# Reading a minibinder's interface with superoxide dismutase

The target is superoxide dismutase from Paenibacillus sp. 598K, possibly one domain of it: MPPEPLAAQLTRDFGSFEAFQQQFSQAAEKVEGGGWTILVWSPRSGRLEILQAEKHQNLSQWDVIPLLPLDVWEHAYYLKHQNKRADYIQDWWKVVNWPYVNERFIEARRLRWQPY

The starting binder has 93 residues: HHHDEDDEEEEEARRQFRENVRILLRIFGSVLEQVIQQLRRAIERAEDGDDEAVEYLVHEEVQSFMRILLQMFARLIRRQLRALAEAERRRHQ

The two are predicted to dock like this:
């Protein structure tokens, strides 16, 4: 479970931590071949967002601060076996360093975004 | 006088620029360290019997993500530089 203040922000932006987990996991399962699913902070909008970084074509997503990446390079070992993707993601949730993610979030909110 | 107020505004803009850059360096450094540790774990698994194709796939994905991180960082830094330059331009008008 993420600590405060990250837990409150996840609830605000996604409805609950469980809803966030479900949305993030679904985004990660949809990645084909290679790529990343990233929890980001948008200083412009003041919201947490989920970014799929398979391609570099969405410039608005690049004005965001990364907090929690899930890379698919470890999943690439399991793509040949296909049956393991959901199990991999479920196991990955168990090893997320929530204190580090929360520290990144606290720092990210301190950034004073200039309206330029 | 008004020049003293302009000096204080420029000092505040430079202080904010330094703080924002320091914040961005901490966050991006933290994320990069996490990615590197995950890469090390994948390499260990590859040494346990994975073929060359799997190692190649891991390296391509890390290169792609590092490019994404660098682009995100560079854009955020560019915005900080633009904000600083705009504050300095107003001072010299």
């Amino acid at each position: 479970m993420p600590p405060e203040p990250l837990a409150a922000q996840l609830t605000r932006d996604f409805g609950s931590f469980e809803a966030f987990q479900q949305q993030f996991s679904q985004a990660a399962e949809k990645v084909e071949g290679g790529g990343w699913t990233i929890l980001v902070w948008s200083p412009r909008s003041g919201r947490l967002e989920i970014l799929q970084a398979e391609k570099h074509q969405n410039l608005s997503q690049w004005d965001v601060i990364p907090l929690l990446p899930l890379d698919v390079w470890e999943h690439a070992y399991y793509l040949k076996h296909q049956n393991k993707r959901a199990d991999y993601i479920q196991d990955w949730w168990k090893v997320v360093n929530w204190p580090y993610v929360n520290e990144r979030f606290i720092e990210a909110r301190r950034l004073r975004w200039q309206p330029y | 006088h008004h020049h003293d107020e302009d000096d204080e505004e420029e000092e505040e803009a430079r202080r904010q620029f330094r703080e924002n850059v320091r914040i961005l360096l901490r966050i991006f450094g933290s994320v990069l360290e996490q990615v590197i540790q995950q890469l090390r774990r994948a390499i260990e698994r590859a040494e346990d019997g994975d073929d060359e194709a799997v190692e190649y796939l891991v390296h391509e994905e890390v290169q792609s993500f590092m490019r994404i991180l660098l682009q995100m960082f560079a854009r955020l830094i560019r915005r900080q530089l633009r904000a600083l330059a705009e504050a300095e331009r107003r001072r010299h008008q």

The binder lays two helices across the site. Helix 1 meets the target's Ile65, Arg104, Glu107 and Leu111, while helix 2 runs from its Trp73 and Trp36, past Pro66 and Asp63, to its C-terminal tail.

Nothing here was made or tested; all structures and outcomes are computed. Each candidate modifies the best design so far, called the parent. Substituted residues always belong to the binder, and their contact partners to the target.

## Candidate 1

Is binding preserved with Ile23 to Leu, Leu24 to Asp, Arg41 to Tyr and Ala46 to Met? In helix 1, Ile23 and Leu24 share Leu111, and Leu24 also meets Ile65. The other two have no steady partner.

Result: No, predicted binding drops sharply. The binder shifts, bringing Leu23 to Ser60 and Tyr41 to Val95, while Asp24 finds no partner. Putting a charge against a hydrophobic patch is the likely problem.

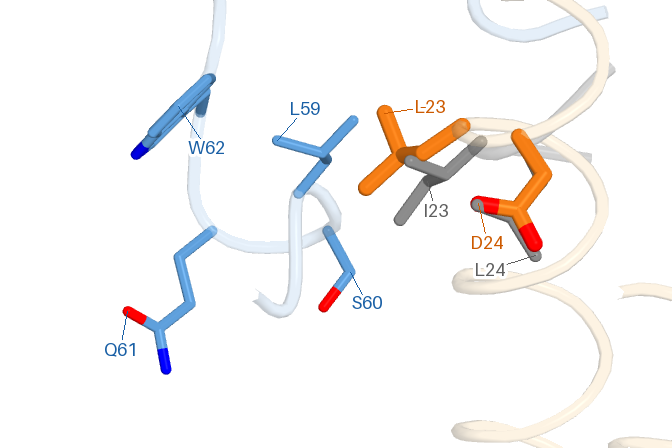
Ile23 to Leu and Leu24 to Asp near target Leu59 to Trp62 (blue), with old side chains gray, new ones orange and the old binder overlaid on the new pose. Only one of the repeated predictions is pictured each time, with dashes for its possible hydrogen bonds; some don't hold up in repeat predictions, and the text doesn't count them.

## Candidate 2

Do Ser30 to Trp, Ala42 to Met and Arg79 to Asp weaken or strengthen binding? Ser30 hydrogen-bonds to Arg104, Ala42 has no partner, and Arg79, in helix 2, forms a salt bridge with Asp63.

Result: They weaken it, in the prediction. Trp30 rests against Tyr100 and Arg104 without the hydrogen bonds, and Asp79 sits near Asp63, where like charges probably repel.

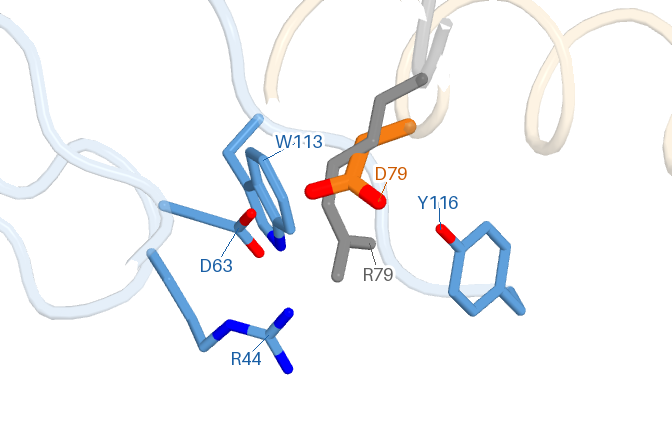
Arg79 to Asp, with target Asp63, Trp113 and Tyr116.

## Candidate 3

What's the effect of Arg26 to Lys, Phe28 to Met and Arg79 to Met? The original residues contact Glu107, Pro66 and Asp63, respectively.

Result: Neutral, as modelled, so the parent stays. Lys26 and Met28 keep those partners. Met79 lies against Asp63 and Trp113, suggesting that its position can do without a salt bridge.

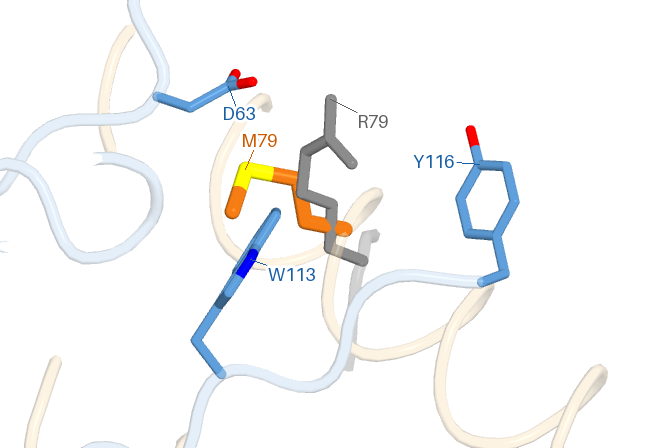
Arg79 to Met, with target Asp63, Trp113 and Tyr116.

## Candidate 4

Does binding survive Leu57 to Glu, Ser64 to Asp and Ala83 to Phe, all in helix 2? Leu57 grazes Ala76, Ser64 has no steady partner, and Ala83 touches Gln114.

Result: It is predicted to improve, and this becomes the parent. Glu57 hydrogen-bonds to the backbone of Glu74 and His75, Asp64 hydrogen-bonds to Trp36, and Phe83 keeps Gln114. Anchoring two underused positions plausibly helps, although Arg79 loses its salt bridge.

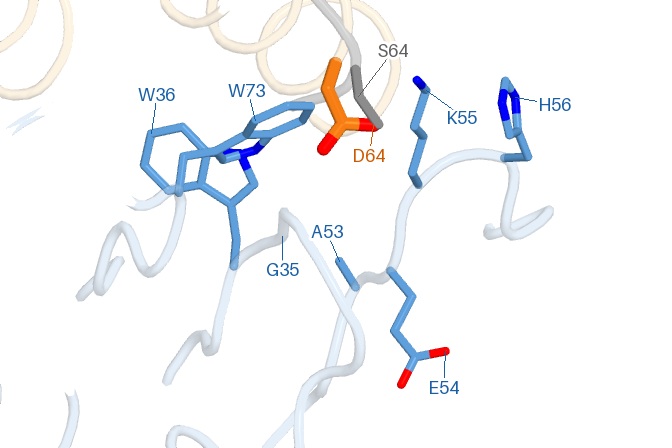
Ser64 to Asp, with target Trp36 and Trp73.

## Candidate 5

Is binding weaker or stronger with Ile27 to Val, Val54 to Lys, Glu61 to Asn and Phe83 to Val? Ile27 nestles among Ile65, Arg104, Glu107 and Ala108, and Val54 brushes His75. Glu61 bonds to His75 but sits near the acidic Asp71, while Phe83 touches Gln114.

Result: Neither; the prediction is steady, and the parent stays. Val27 keeps the same neighbors, and Asn61 hydrogen-bonds to Trp36, Asp71 and Trp73. Lys54 loses contact and Val83 moves to Tyr116, so gains and losses may cancel.

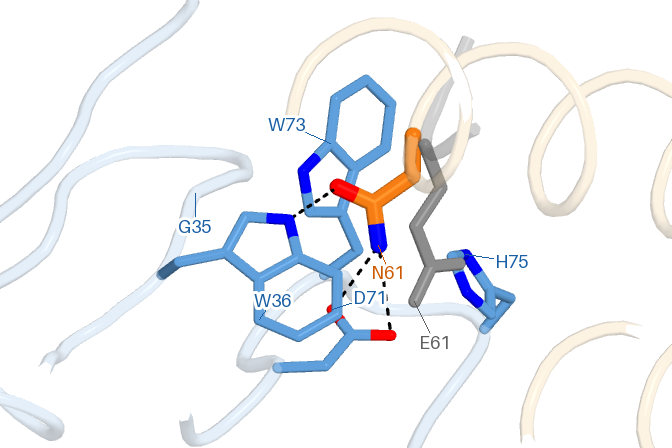
Glu61 to Asn, with target Trp36, Asp71, Trp73 and His75.

## Candidate 6

What's the effect of Val31 to Thr, Glu60 to Tyr and Phe65 to Trp? Val31 touches Pro66, Pro69 and Arg104, Glu60 pairs with Lys55, and Phe65 leans on Trp36.

Result: Negative, by prediction. Thr31 keeps only Pro66, and Tyr60 gives up the salt bridge. Trp65 additionally reaches Ile38 and Pro69, but a wider reach need not mean a better fit.

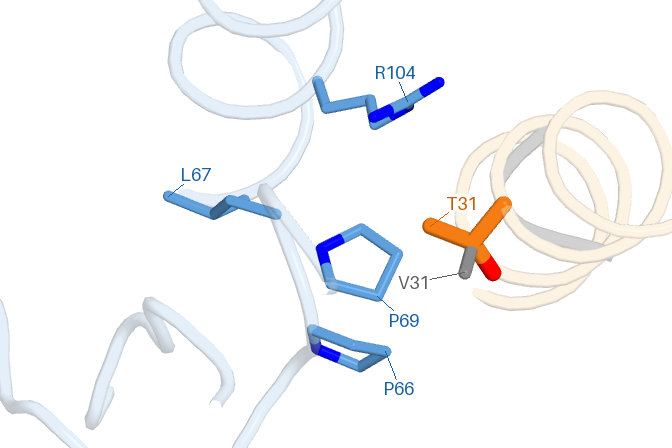
Val31 to Thr, with target Pro66, Pro69 and Arg104.

## Candidate 7

Is binding preserved with Arg26 to Lys, Ile27 to Leu, Glu61 to Asp and Met72 to Trp? Arg26 pairs with Glu107, Ile27 sits between Ile65 and Ala108, Glu61 bonds to His75, and Met72 covers Val64 and Pro66.

Result: No, predicted binding is reduced. Lys26 and Leu27 keep their main partners, but Asp61 loses His75 while staying near Asp71. Trp72 extends to Ile38, Val40 and Trp62, and its bulk may explain why the binder shifts.

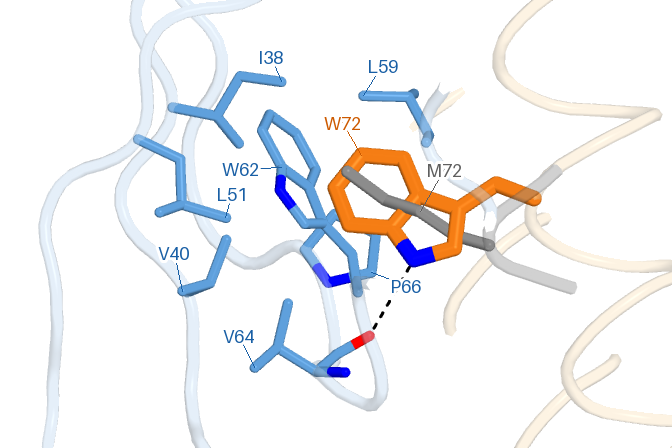
Met72 to Trp, with target Ile38, Val40, Trp62, Val64 and Pro66.

## Candidate 8

Do Ala13 to Pro, Gly49 to Ala, Glu61 to Arg and Met72 to Leu weaken or strengthen binding? The first two, in helix 1, have no steady partners. Glu61 neighbors Asp71, and Met72 rests on Val64 and Pro66.

Result: They strengthen predicted binding, and all are carried forward in the new parent. Arg61 forms a salt bridge with Asp71, Leu72 keeps both partners, Pro13 grazes Tyr116, and Ala49 stays clear. Turning repulsion into attraction is the likeliest gain, though this candidate does not isolate it.

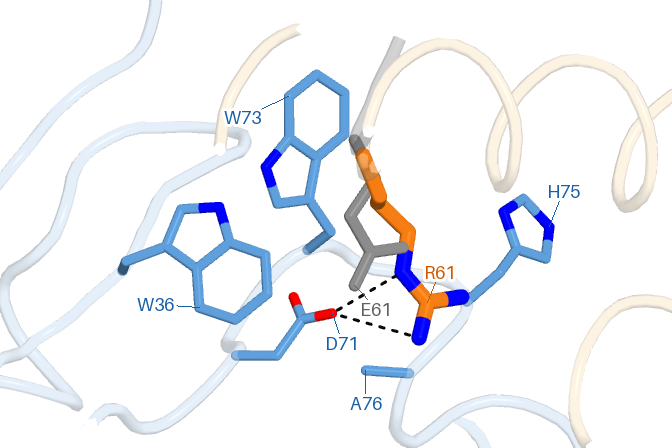
Glu61 to Arg, with target Asp71, Trp73 and Ala76.

## Candidate 9

What's the effect of Leu39 to Lys, Ala42 to Glu and Arg67 to Gln? Leu39 brushes Asp71, Ala42 has no partner, and Arg67 bonds to the backbone of Glu54 and Gln57.

Result: Predicted to be neutral, leaving the parent in place. Lys39 pairs with Asp71 and Glu42 bonds to Tyr88, but Gln67 loses contact and the binder's Glu60 lets go of Lys55. This looks like an even trade.

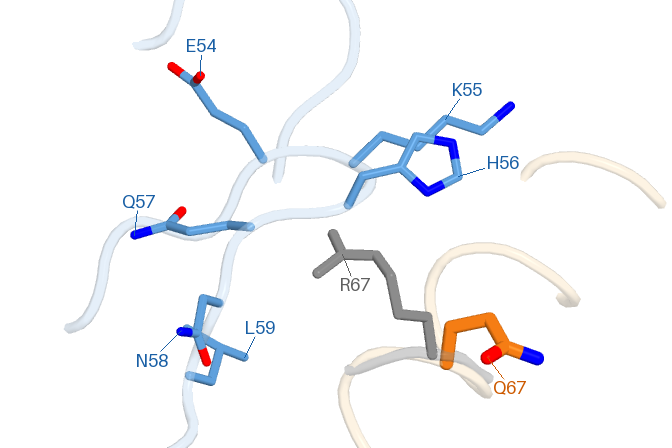
Arg67 to Gln, with target Glu54, His56 and Gln57.

## Candidate 10

Does binding hold with Val54 to Ala, Asp64 to His and Arg67 to Glu? Val54 touches His75, Asp64 bonds to Trp36 and Trp73, and Arg67 holds the loop around His56.

Result: Yes, it is essentially preserved in the model, and the parent stays. Ala54 and Glu67 lack steady partners. His64 may compensate, touching both tryptophans and hydrogen-bonding to Trp73 and the Glu54 backbone.

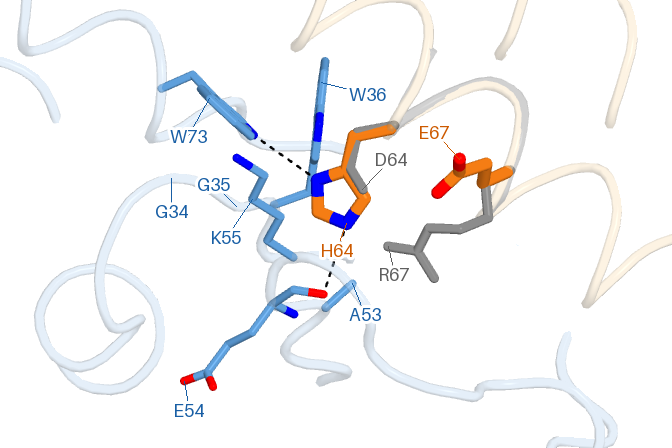
Asp64 to His and Arg67 to Glu, with target Trp36, Glu54, Lys55 and Trp73.

## Candidate 11

Is binding weaker or stronger with Gln16 to Leu, Ile27 to Tyr and Arg75 to His? Gln16 skims Tyr116, Ile27 sits between Ile65 and the helix carrying Arg104, and Arg75 pairs with Asp63.

Result: Much weaker, as computed. Leu16 reaches Arg112 and Gln114, and His75 swaps the salt bridge for hydrogen bonds. Tyr27 trades Glu107 for Leu67, and nearby helix 1 contacts disappear, suggesting that the ring is too large.

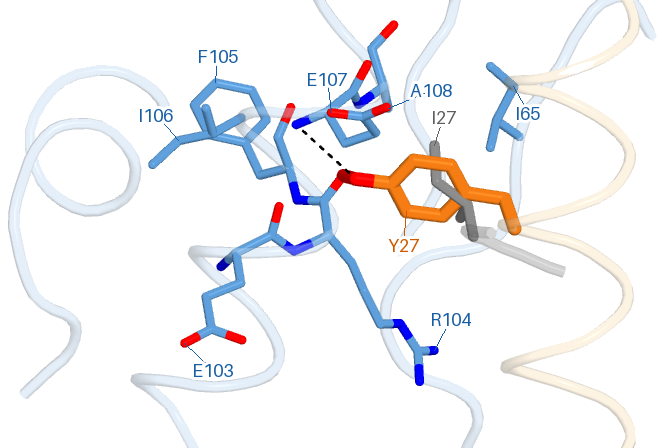
Ile27 to Tyr, with target Ile65, Arg104, Glu107 and Ala108.

## Candidate 12

What's the effect of Leu24 to Phe, Arg61 to Trp and Ile68 to Leu? Leu24 touches Ile65 and Leu111, Arg61 pairs with Asp71, and Ile68 meets Trp36, Ala53 and Leu59.

Result: Negative, in the prediction. Phe24 keeps its partners, and Leu68 trades Ala53 for Ile38. Trp61 lies among aromatic rings and hydrogen-bonds to Asp71, which probably fails to replace the charge pair.

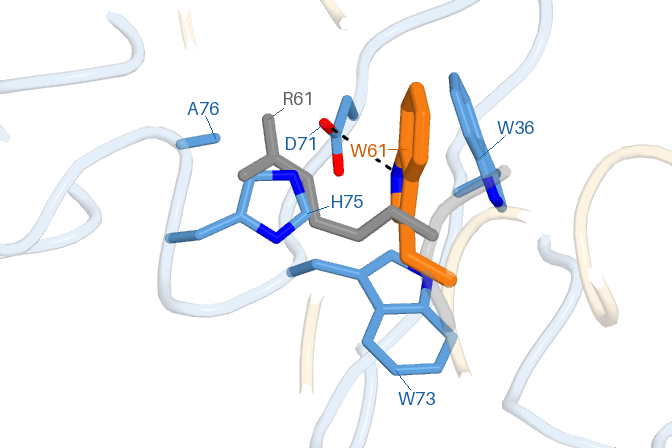
Arg61 to Trp, with target Trp36, Asp71, Trp73 and His75.

## Candidate 13

Is binding preserved with Ile27 to Val, Val31 to Thr, Val54 to Ala and Glu57 to Ile? Ile27 and Val31 both touch Arg104, while Val54 and Glu57 meet His75.

Result: Yes, predicted binding is about level, so the parent stays. Val27 keeps its neighbors, and Thr31 hydrogen-bonds to the Pro66 backbone. Ala54 only grazes His75, and Ile57 touches it without hydrogen bonds, so those bonds appear replaceable.

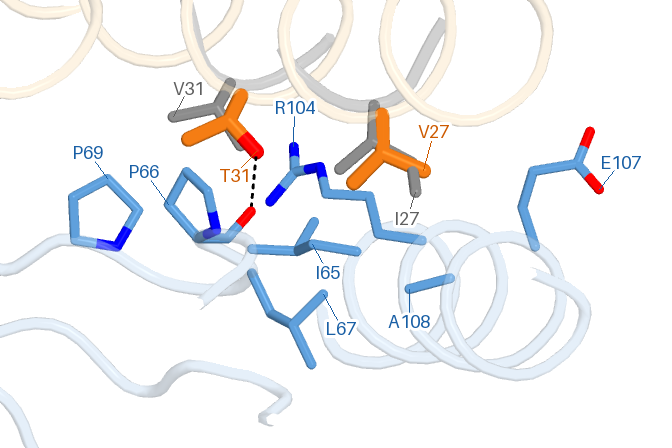
Ile27 to Val and Val31 to Thr, with target Ile65, Pro66, Pro69 and Arg104.

## Candidate 14

Do Arg61 to Trp, Leu72 to Arg, Gln80 to Lys and Glu86 to Asn weaken or strengthen binding? Arg61 pairs with Asp71, Leu72 covers Val64 and Pro66, Gln80 brushes Arg112, and Glu86 has no partner.

Result: They greatly weaken predicted binding. Trp61 again forfeits the salt bridge, and Lys80 bonds to the Arg112 backbone. Arg72 abandons the hydrophobic patch for the backbone of Leu59 and Trp62, a likely additional cost.

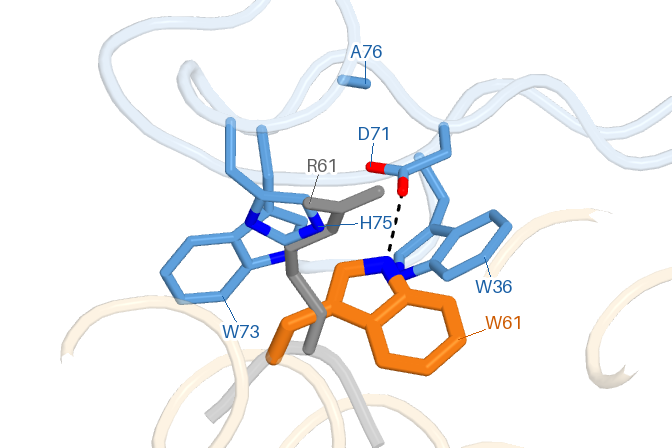
Arg61 to Trp, with target Trp36, Asp71, Trp73 and His75.

## Candidate 15

What's the effect of Asp64 to Asn, Phe65 to Val and Arg90 to Glu? Asp64 bonds to Trp36 and Trp73, Phe65 spans Trp36 and Pro69, and Arg90 bonds to the Tyr116 backbone.

Result: Negative, as modelled. Asn64 and Val65 keep only Trp36, and Glu90 loses contact. Each position gives something up, so the cost may be shared.

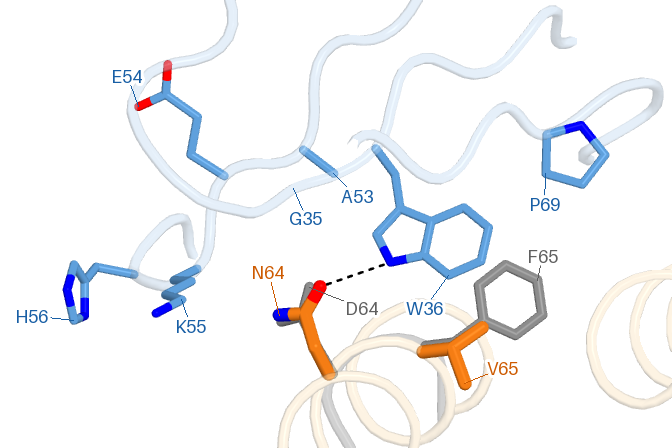
Asp64 to Asn and Phe65 to Val, with target Trp36 and Pro69.

## Candidate 16

Does binding survive Pro13 to Phe, Glu57 to Ser, Arg61 to His and Leu84 to Asp? Pro13 skims Tyr116, Glu57 bonds to His75, Arg61 pairs with Asp71, and Leu84 has no partner.

Result: It is predicted to decline. Phe13 and Asp84 make no steady contact, and Ser57 only grazes Trp73. His61 hydrogen-bonds to Asp71, but being mostly uncharged, it probably cannot match arginine.

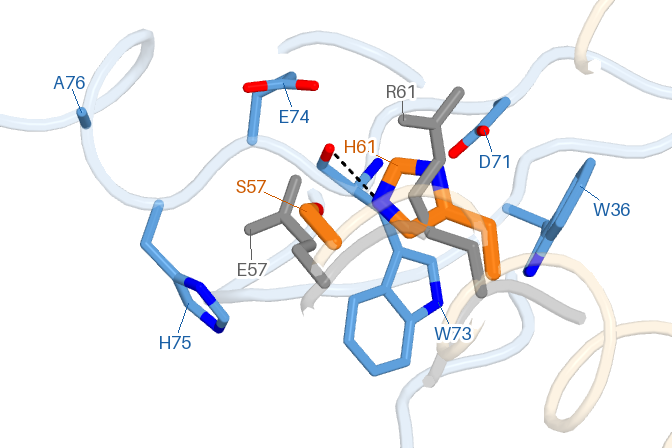
Arg61 to His and Glu57 to Ser, with target Asp71, Trp73 and His75.

## What this target wants

The best design is candidate 8, which also carries candidate 4's substitutions: HHHDEDDEEEEEPRRQFRENVRILLRIFGSVLEQVIQQLRRAIERAEDADDEAVEYEVHERVQDFMRILLQLFARLIRRQLRFLAEAERRRHQ

It is predicted to bind better than the starting design, with a confidently modelled interface.

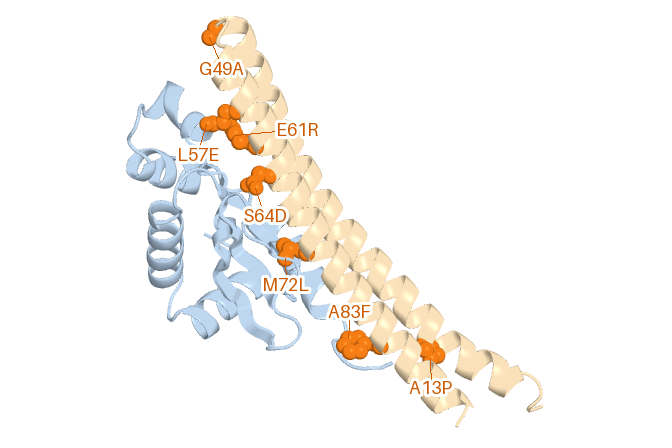
The final complex, with the target pale blue, the binder pale orange and side chains that differ from the start as orange spheres.

Substitutions always came in groups, so single-position preferences are inferences. On binder helix 1, the predictions favor hydrophobic residues at 23 and 24, a compact Ile or Val at 27, and Ser30 hydrogen-bonding to the target's Arg104.

On helix 2, they favor Arg61 opposite the target's Asp71, and Asp or His at 64 against its Trp36 and Trp73. They also favor Glu or Ile at 57 reaching its His75, Phe65 on its Trp36, Leu or Met at 72 over its Val64 and Pro66, and Arg75 beside its Asp63.

The predictions disfavor charges on the hydrophobic patches at binder positions 24 and 72, large rings at 27 and 72, and an acid at 79 facing the target's Asp63.